# Designing a minibinder against a DUF985 domain-containing protein

This site on the DUF985 domain-containing protein from Alphaproteobacteria poses a problem of mixed chemistry. Prolines, aromatic rings and aliphatic side chains lie among charged residues and exposed backbone, so a binder has to cover nonpolar surface while giving the neighbouring polar groups suitable partners.

Target sequence: MTTAQEIVEKLDLAPHPEGGYYRRTYRHEDGVSGRAFASSIYYLIEQKSFALWHRVDADELWFWHAGAPAVIETGADTKADETHTMSMDLAAGHKPQLVIHGNTWQRIRSTGDWTLFSSVVSPEFTFETLDLHIEGRPADT

Starting minibinder, 66 residues: REVTEEDRRRARAKMRYVGQDLEALMRKYSLAELLRVFGRQLEANPESPMLAAIYSIVLIAYVKER

Co-folded model of the target and the binder:
Amino acid sequence: MTTAQEIVEKLDLAPHPEGGYYRRTYRHEDGVSGRAFASSIYYLIEQKSFALWHRVDADELWFWHAGAPAVIETGADTKADETHTMSMDLAAGHKPQLVIHGNTWQRIRSTGDWTLFSSVVSPEFTFETLDLHIEGRPADT
Amino acid sequence: REVTEEDRRRARAKMRYVGQDLEALMRKYSLAELLRVFGRQLEANPESPMLAAIYSIVLIAYVKER
């Protein structure tokens, strides 16, 4: 059984401030005003991972690849207005792809040992545009 | 379980990559905020050498600011 540590090592992943592990795999060479048209990452999260509510000012597409089903909570604020379960179990109503539009708060958890995703953000993800929910910090405006 | 020279080389390469992203985070978030964020992650995965290294970098910067 493949472990999360093996995936981290084989895909060369590093810790993400929102929780889990990532590595950027693509950044478009062109963009507008110094921000590339798109970027993508691998993203791995474990059930034991601590994950924060966060948002970016860009559209984000999640692609489930492997592992346990994952739950993505979304909302206009840092609480769940909607809940999405991602996996290949289509009979259960799960979906392997999800679009989250810009400035939507989201939080991700795995329902098992680990879940592996890709994520594409357009325009590109930057840490400057990442809005992490941290106690005592006002949200970006 | 044995740490090899190749393991050390890979860890050093990852730390250079993480350093660029960590610098971006430090421009946006306070060091106290980053300590809370990475401290919680380290508590969840205490055997991660990369989390320990990131936390140490932030902690050293935090102490120097005070």

All structures and outcomes here come from a structural model and are plausible predictions that no measurement has checked. Each mutant is built on the best design so far, the incumbent, and compared with it.

## R36I + M50V

Binder Arg36, in helix 3, hydrogen-bonds to the backbone of target Glu135, and binder Met50, in helix 4, rests on target Ala14 and Pro15. With isoleucine and valine in their places, the mutant is predicted to bind much more weakly. The model cannot place it reliably, so the loss of a hydrogen bond or of methionine's reach is only a possible cause.

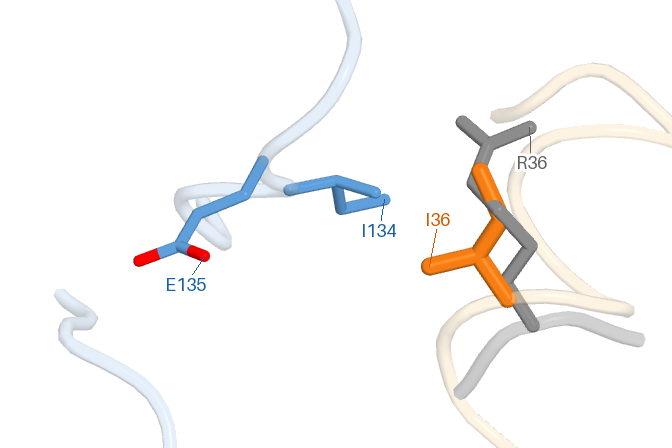
R36I beside target Ile134 and Glu135, with the old side chain gray, the new one orange and target residues blue. Each close-up shows one of several predicted models, with close polar atoms joined by dashes; the description keeps to bonds found in a majority of the models.

## A44Q

This swap puts glutamine in place of binder Ala44, which grazes target Lys48 and Phe50 from helix 3. It is expected to hurt. Gln44 hydrogen-bonds to the backbone of both residues and lies against target Ser49 and Phe50, but binder Tyr17 loses its bond to the backbone of target Arg24. The local gain may come at the cost of fit elsewhere.

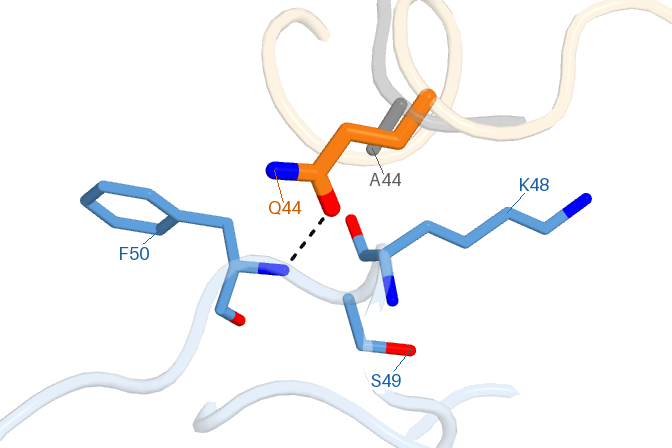
A44Q with target Lys48, Ser49 and Phe50.

## R27F + E33I

Two charged binder residues become nonpolar. Arg27, in helix 2, forms a salt bridge with target Glu128, while Glu33, in helix 3, pairs with target Arg137 and touches Ile134. The result is a far poorer predicted binder, with no dependable bound arrangement. Removing both salt bridges is a likely cause, though their contributions cannot be separated.

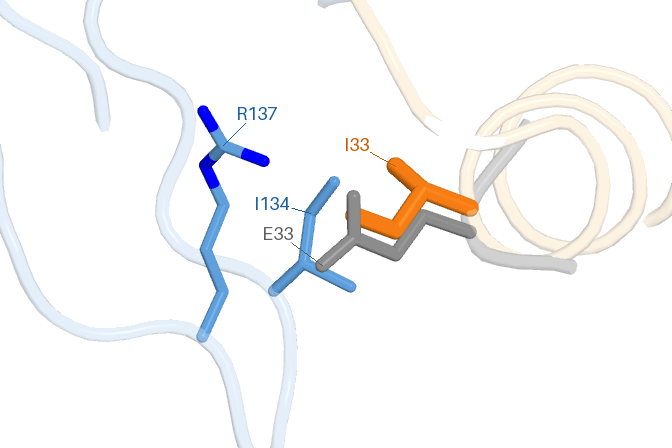
E33I near target Ile134 and Arg137, with the mutant laid onto the earlier design's pose.

## Q20F

Binder Gln20, in the loop after helix 1, has no lasting contact with the target. With phenylalanine there, the mutant is predicted to bind more tightly and becomes the incumbent.

The ring settles against target Pro17 and Tyr22, and the backbone of Phe20 hydrogen-bonds to Tyr22. Nearby, binder Val18 gains contact with target Ala14 and Tyr22, binder Tyr17 trades its hydrogen bond to target Arg24 for one to Asp12, and binder Asp21 loses its bond to target Tyr22. Proline and tyrosine offer good surfaces for an aromatic ring, and covering them probably accounts for the gain.

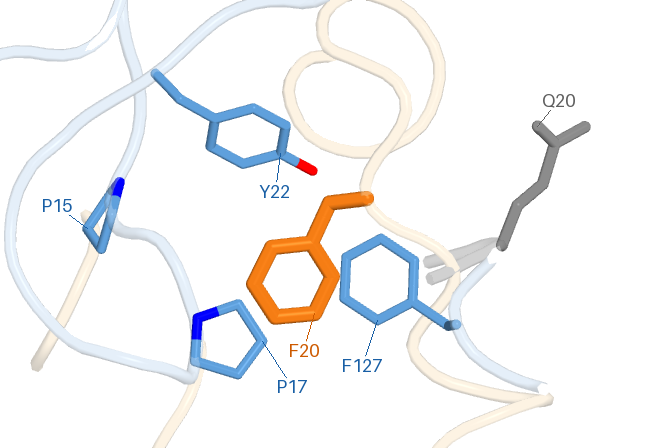
Q20F among target Pro15, Pro17, Tyr22 and Phe127, with the old binder laid onto the new pose.

## D21S + L25F

Binder loop residue Asp21 touches target Phe127 and sits near the like charge of Glu128, while binder Leu25, in helix 2, lies against target Pro17 and Phe127. Swapping them for serine and phenylalanine is expected to hurt considerably. Ser21 makes no stable contact, and Phe25 keeps leucine's partners while adding target Leu132. Any relief of charge repulsion seems outweighed by lost contact or an ill-fitting ring.

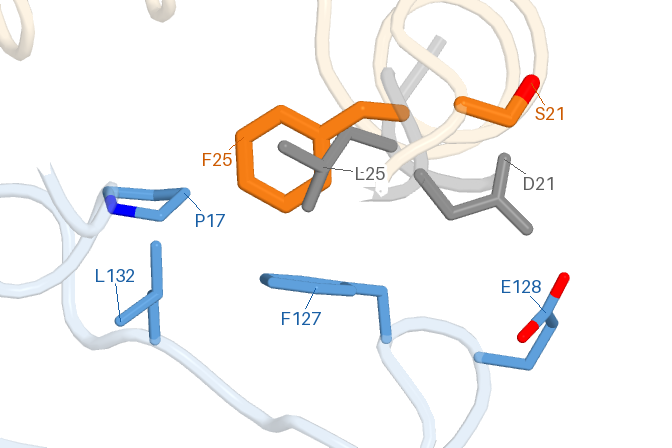
L25F and D21S with target Pro17, Phe127, Glu128 and Leu132.

## A13E + L25F

Binder Leu25, against target Pro17 and Phe127, again becomes phenylalanine, now with glutamate replacing Ala13, a helix 1 residue with no regular target partner. Predicted binding is much weaker. Glu13 also stays clear of the target, while Phe25 additionally reaches target Leu130 and Leu132. The shared L25F swap is the natural suspect, although neither mutant isolates it.

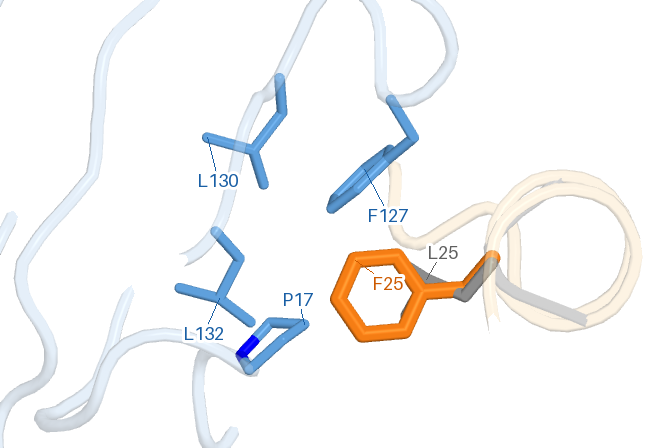
L25F among target Pro17, Phe127, Leu130 and Leu132.

## V18T + M50L

Binder Val18, in helix 1, touches target Ala14, Tyr22 and Arg23 and shares a backbone hydrogen bond with Arg24. Binder Met50 rests on target Pro15. Threonine and leucine at these positions give a far poorer predicted binder. Thr18 keeps the backbone bond but loses Tyr22, and Leu50 touches Ala14 as well as Pro15. A hydroxyl may be costly in valine's niche, or branched leucine may fit less well than flexible methionine.

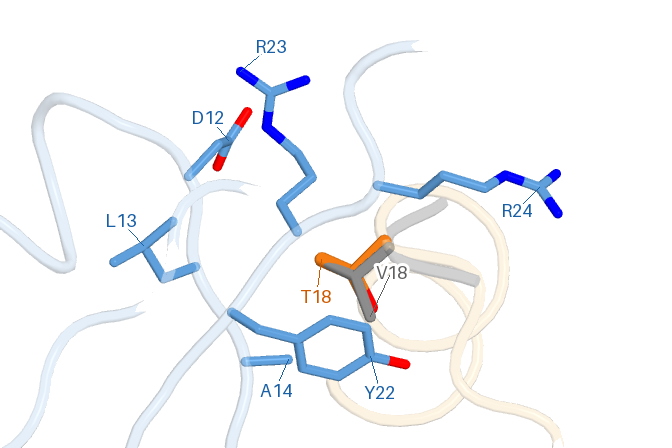
V18T with target Asp12, Leu13, Ala14, Tyr22, Arg23 and Arg24.

## E33W + V37W

Tryptophan replaces two residues of binder helix 3: Glu33, which touches target Ile134, and Val37, which touches target Leu52 and Ile134. The pair is expected to hurt badly. Trp33 lies on Ile134 and Arg137 of the target, while Trp37 meets target Phe50 and Leu52 and hydrogen-bonds to the Pro17 backbone. Binder Phe38 loses Pro17 and helix 1 loses contacts too, suggesting that the bulky rings displace their neighbours.

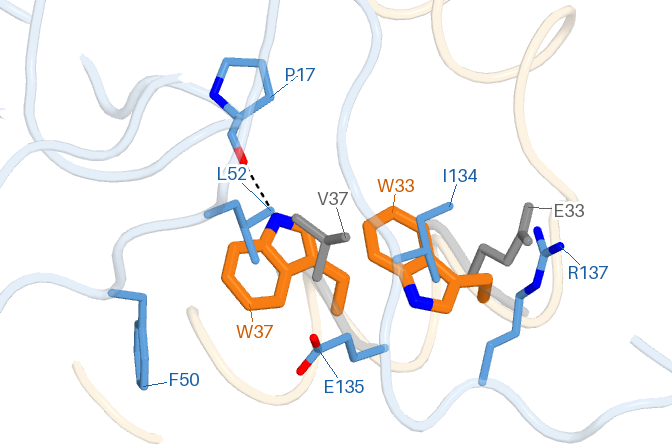
V37W and E33W with target Pro17, Phe50, Leu52, Ile134, Glu135 and Arg137.

## F38Q

Binder Phe38, in helix 3, sits against target Pro17. The glutamine mutant is predicted to bind more weakly. Gln38 only skims the proline, and binder Gln41 exchanges a hydrogen bond to the backbone of target His16 for one to Phe50. A polar amide is probably a poorer cover for proline than an aromatic ring.

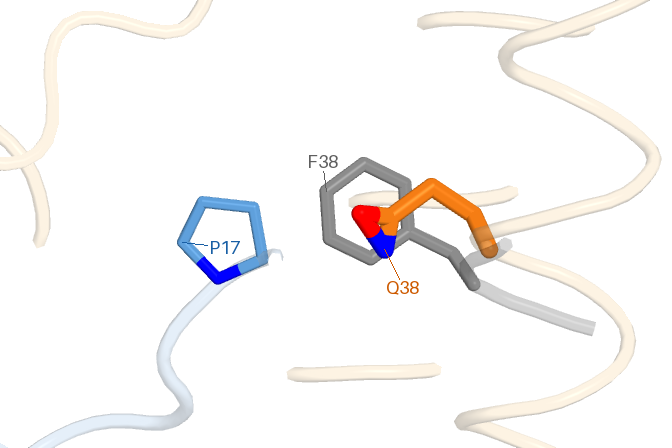
F38Q beside target Pro17.

## D21V + R40L

Valine replaces binder Asp21, which touches target Phe127 near Glu128, and leucine replaces binder Arg40, which leans on target Phe50 from helix 3. This is a much poorer predicted binder. Both new residues keep their aromatic partners, but binder Tyr17 leaves target Asp12 and Arg23 for Tyr22. Valine may disturb a loop shape that suits aspartate, though R40L could also contribute.

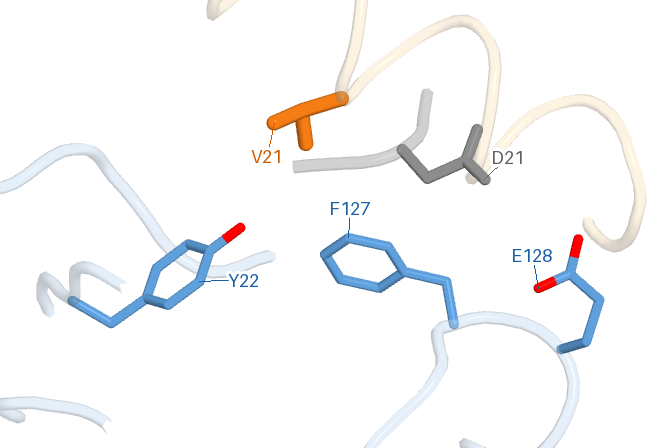
D21V with target Tyr22, Phe127 and Glu128.

## V18N

Binder Val18, nestled against target Ala14, Tyr22 and Arg23, becomes asparagine. The swap is expected to hurt. Asn18 takes part in hydrogen bonds with target Tyr22 and the Arg24 backbone but no longer touches Ala14, and binder Tyr17 loses its bond to target Asp12. A preference for a small nonpolar side chain would fit both this result and the threonine mutant.

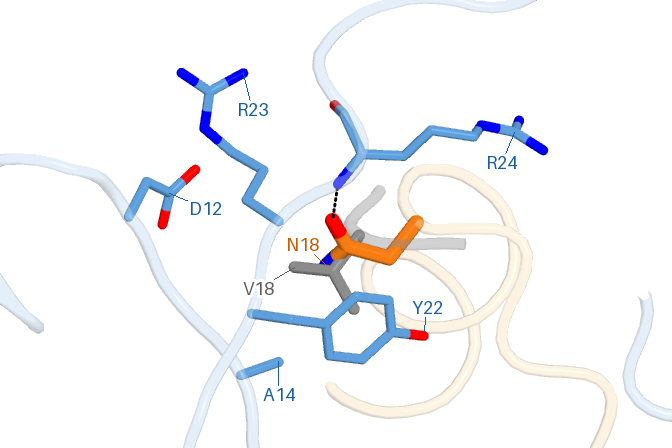
V18N among target Asp12, Ala14, Tyr22, Arg23 and Arg24.

## V37Y + Q41N

In binder helix 3, Val37 contacts target Leu52 and Ile134, and Gln41 hydrogen-bonds to the backbone of target His16 and Pro17. With tyrosine and asparagine, the mutant is predicted to bind far more weakly. No trustworthy complex emerges. Tyrosine may be too large, as tryptophan may have been, and asparagine may be too short to reach the backbone.

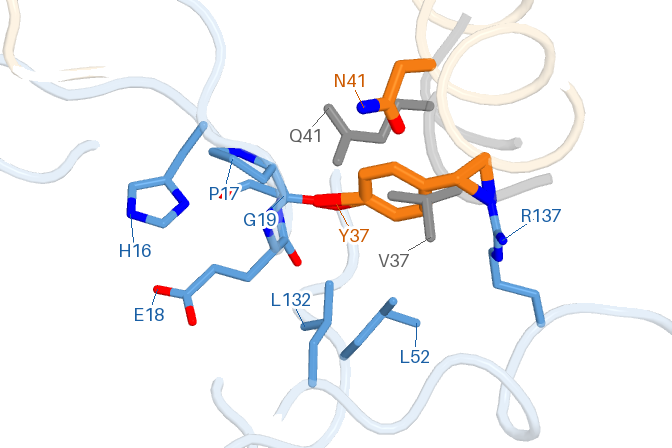
V37Y and Q41N with target His16, Pro17, Glu18, Gly19, Leu52, Leu132 and Arg137.

## F38H + L51K

Binder Phe38 covers target Pro17, and binder Leu51, in helix 4, covers target Pro15. Changing them to histidine and lysine weakens predicted binding sharply. Both proline contacts survive, and Lys51 also reaches target Tyr21. The likely difficulty is that polar or charged groups give up water to lie on nonpolar surface and get little in return.

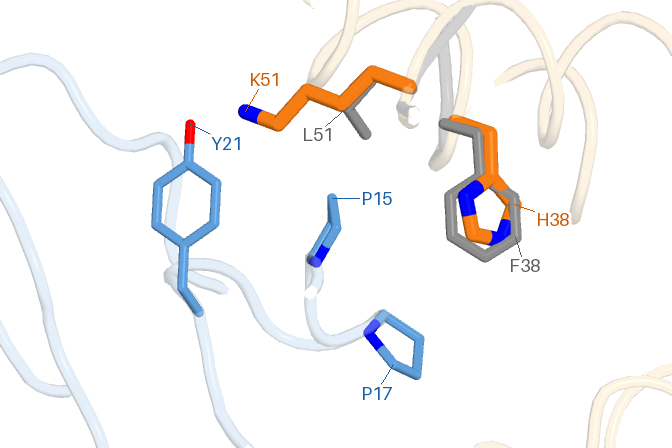
L51K and F38H with target Pro15, Pro17 and Tyr21.

## L25Y

Here binder Leu25, against target Pro17 and Phe127, is changed on its own, to tyrosine. A far poorer predicted binder results. Tyr25 keeps both partners and adds target Leu130, but binder Lys14 loses its salt bridge to target Asp12, and binder Val18 loses target Tyr22. Together with the phenylalanine mutants, this suggests that a ring is too bulky here.

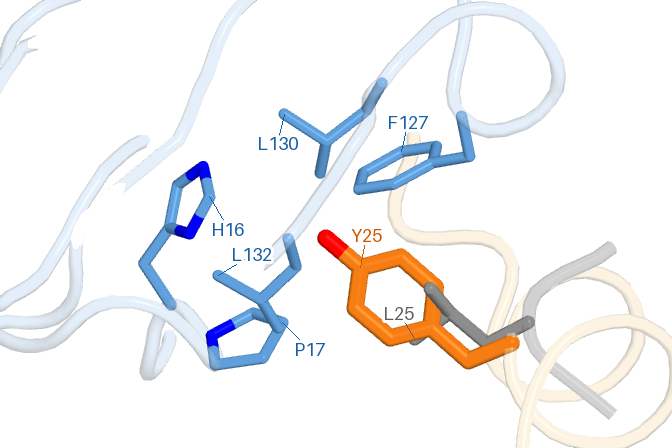
L25Y among target His16, Pro17, Phe127, Leu130 and Leu132.

## Y17R + R40A

Binder Tyr17, in helix 1, hydrogen-bonds to target Asp12 and touches Arg23, while binder Arg40 rests on target Phe50. Swapping them for arginine and alanine is expected to help, and this mutant takes over as the incumbent.

Arg17 forms a salt bridge with Asp12, and Ala40 still touches Phe50. Binder Phe20 gains target Phe127, and binder Tyr29 gains a hydrogen bond to the backbone of target Leu130. The charge pair is a plausible benefit, and the smaller residue at 40 may ease the fit, but neither swap is tested alone.

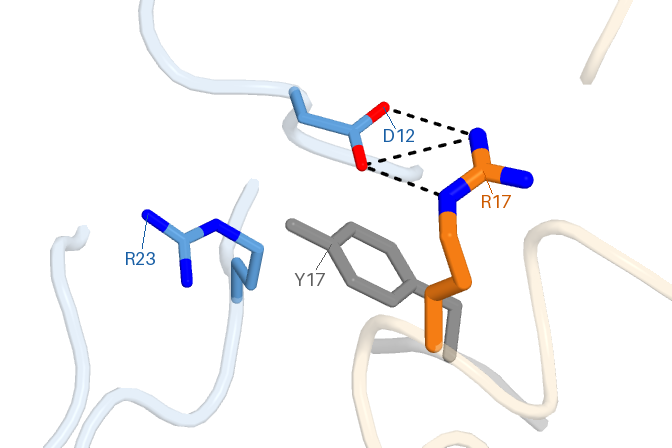
Y17R beside target Asp12 and Arg23.

## E33D

Binder Glu33, now touching target Ile134 and Arg137, is shortened by one methylene group to aspartate. The mutant is predicted to bind more weakly. Asp33 keeps Ile134 but loses Arg137, and binder Gln41 loses contact with target Phe50. With the charge unchanged, reach appears to matter.

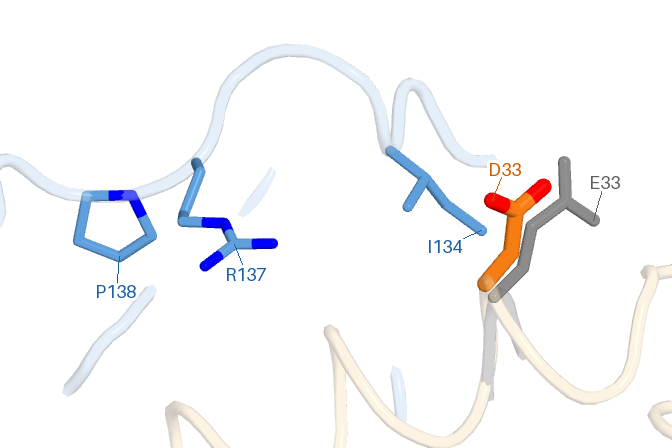
E33D with target Ile134, Arg137 and Pro138.

## R36E + A44Q

Both swaps lie on binder helix 3, where Arg36 now only brushes target Ile134 and Glu135, and Ala44 grazes target Lys48 and Phe50. Glutamate and glutamine give a better predicted binder, and both are kept.

Glu36 and Gln44 remain in only marginal contact, and binder Asp21 loses target Phe127, so the contacts do not explain the gain. A44Q alone is expected to hurt the starting design, but the background differs here, so R36E cannot simply take the credit.

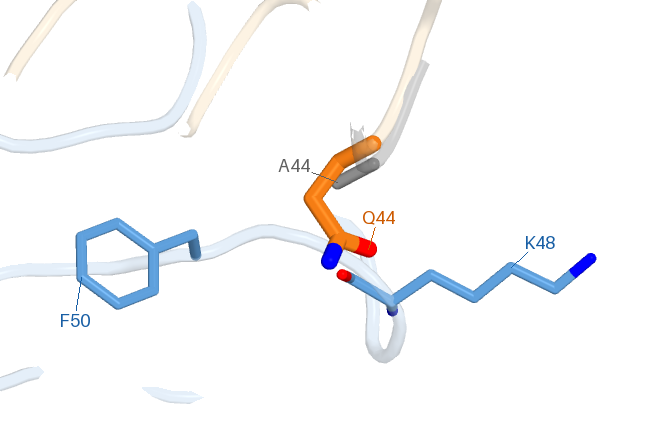
A44Q beside target Lys48 and Phe50.

## Y17R + Q20F + R36E + R40A + A44Q

The best design overall carries these five swaps. It is predicted to bind much more tightly than the start, and its interface is modelled with confidence.

Final sequence: REVTEEDRRRARAKMRRVGFDLEALMRKYSLAELLEVFGAQLEQNPESPMLAAIYSIVLIAYVKER

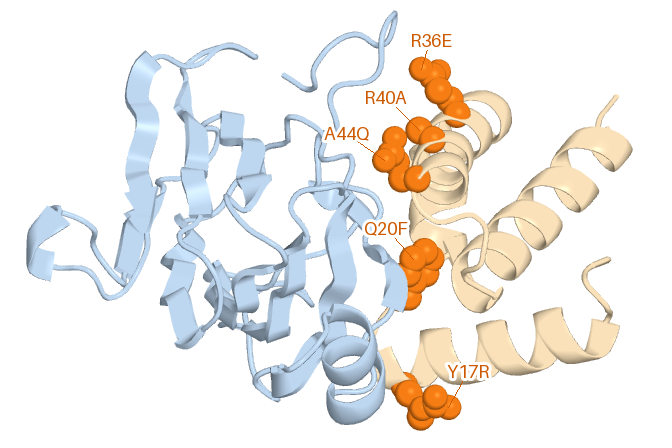
The final complex, with the target pale blue, the binder pale orange and the side chains that differ from the start as orange spheres.

## What this target wants from a binder

The predictions favour well-fitted nonpolar cover around target Pro17, with phenylalanine at binder positions 20 and 38, leucine at 25 and valine at 37. Binder Met50, Leu51 and Ile54 cover target Pro15, and a small nonpolar residue at binder position 18 suits target Ala14.

Around this core, the favoured design matches charges. Binder Lys14 and Arg17 pair with target Asp12, binder Arg27 with target Glu128, binder Lys28 with target Asp140, and binder Glu33 with target Arg137. Binder Lys28, Tyr29 and Gln41 hydrogen-bond to exposed target backbone, although their individual contributions are untested.

The predictions argue against rings at binder position 25, polar side chains at 18 and 38, and a shorter acid at 33. Paired swaps also suggest caution over bulk at 37, charge at 51 and replacing Asp21 or Met50. Additional contacts alone are a poor guide, since a larger side chain often touches more of the target while predicted binding weakens.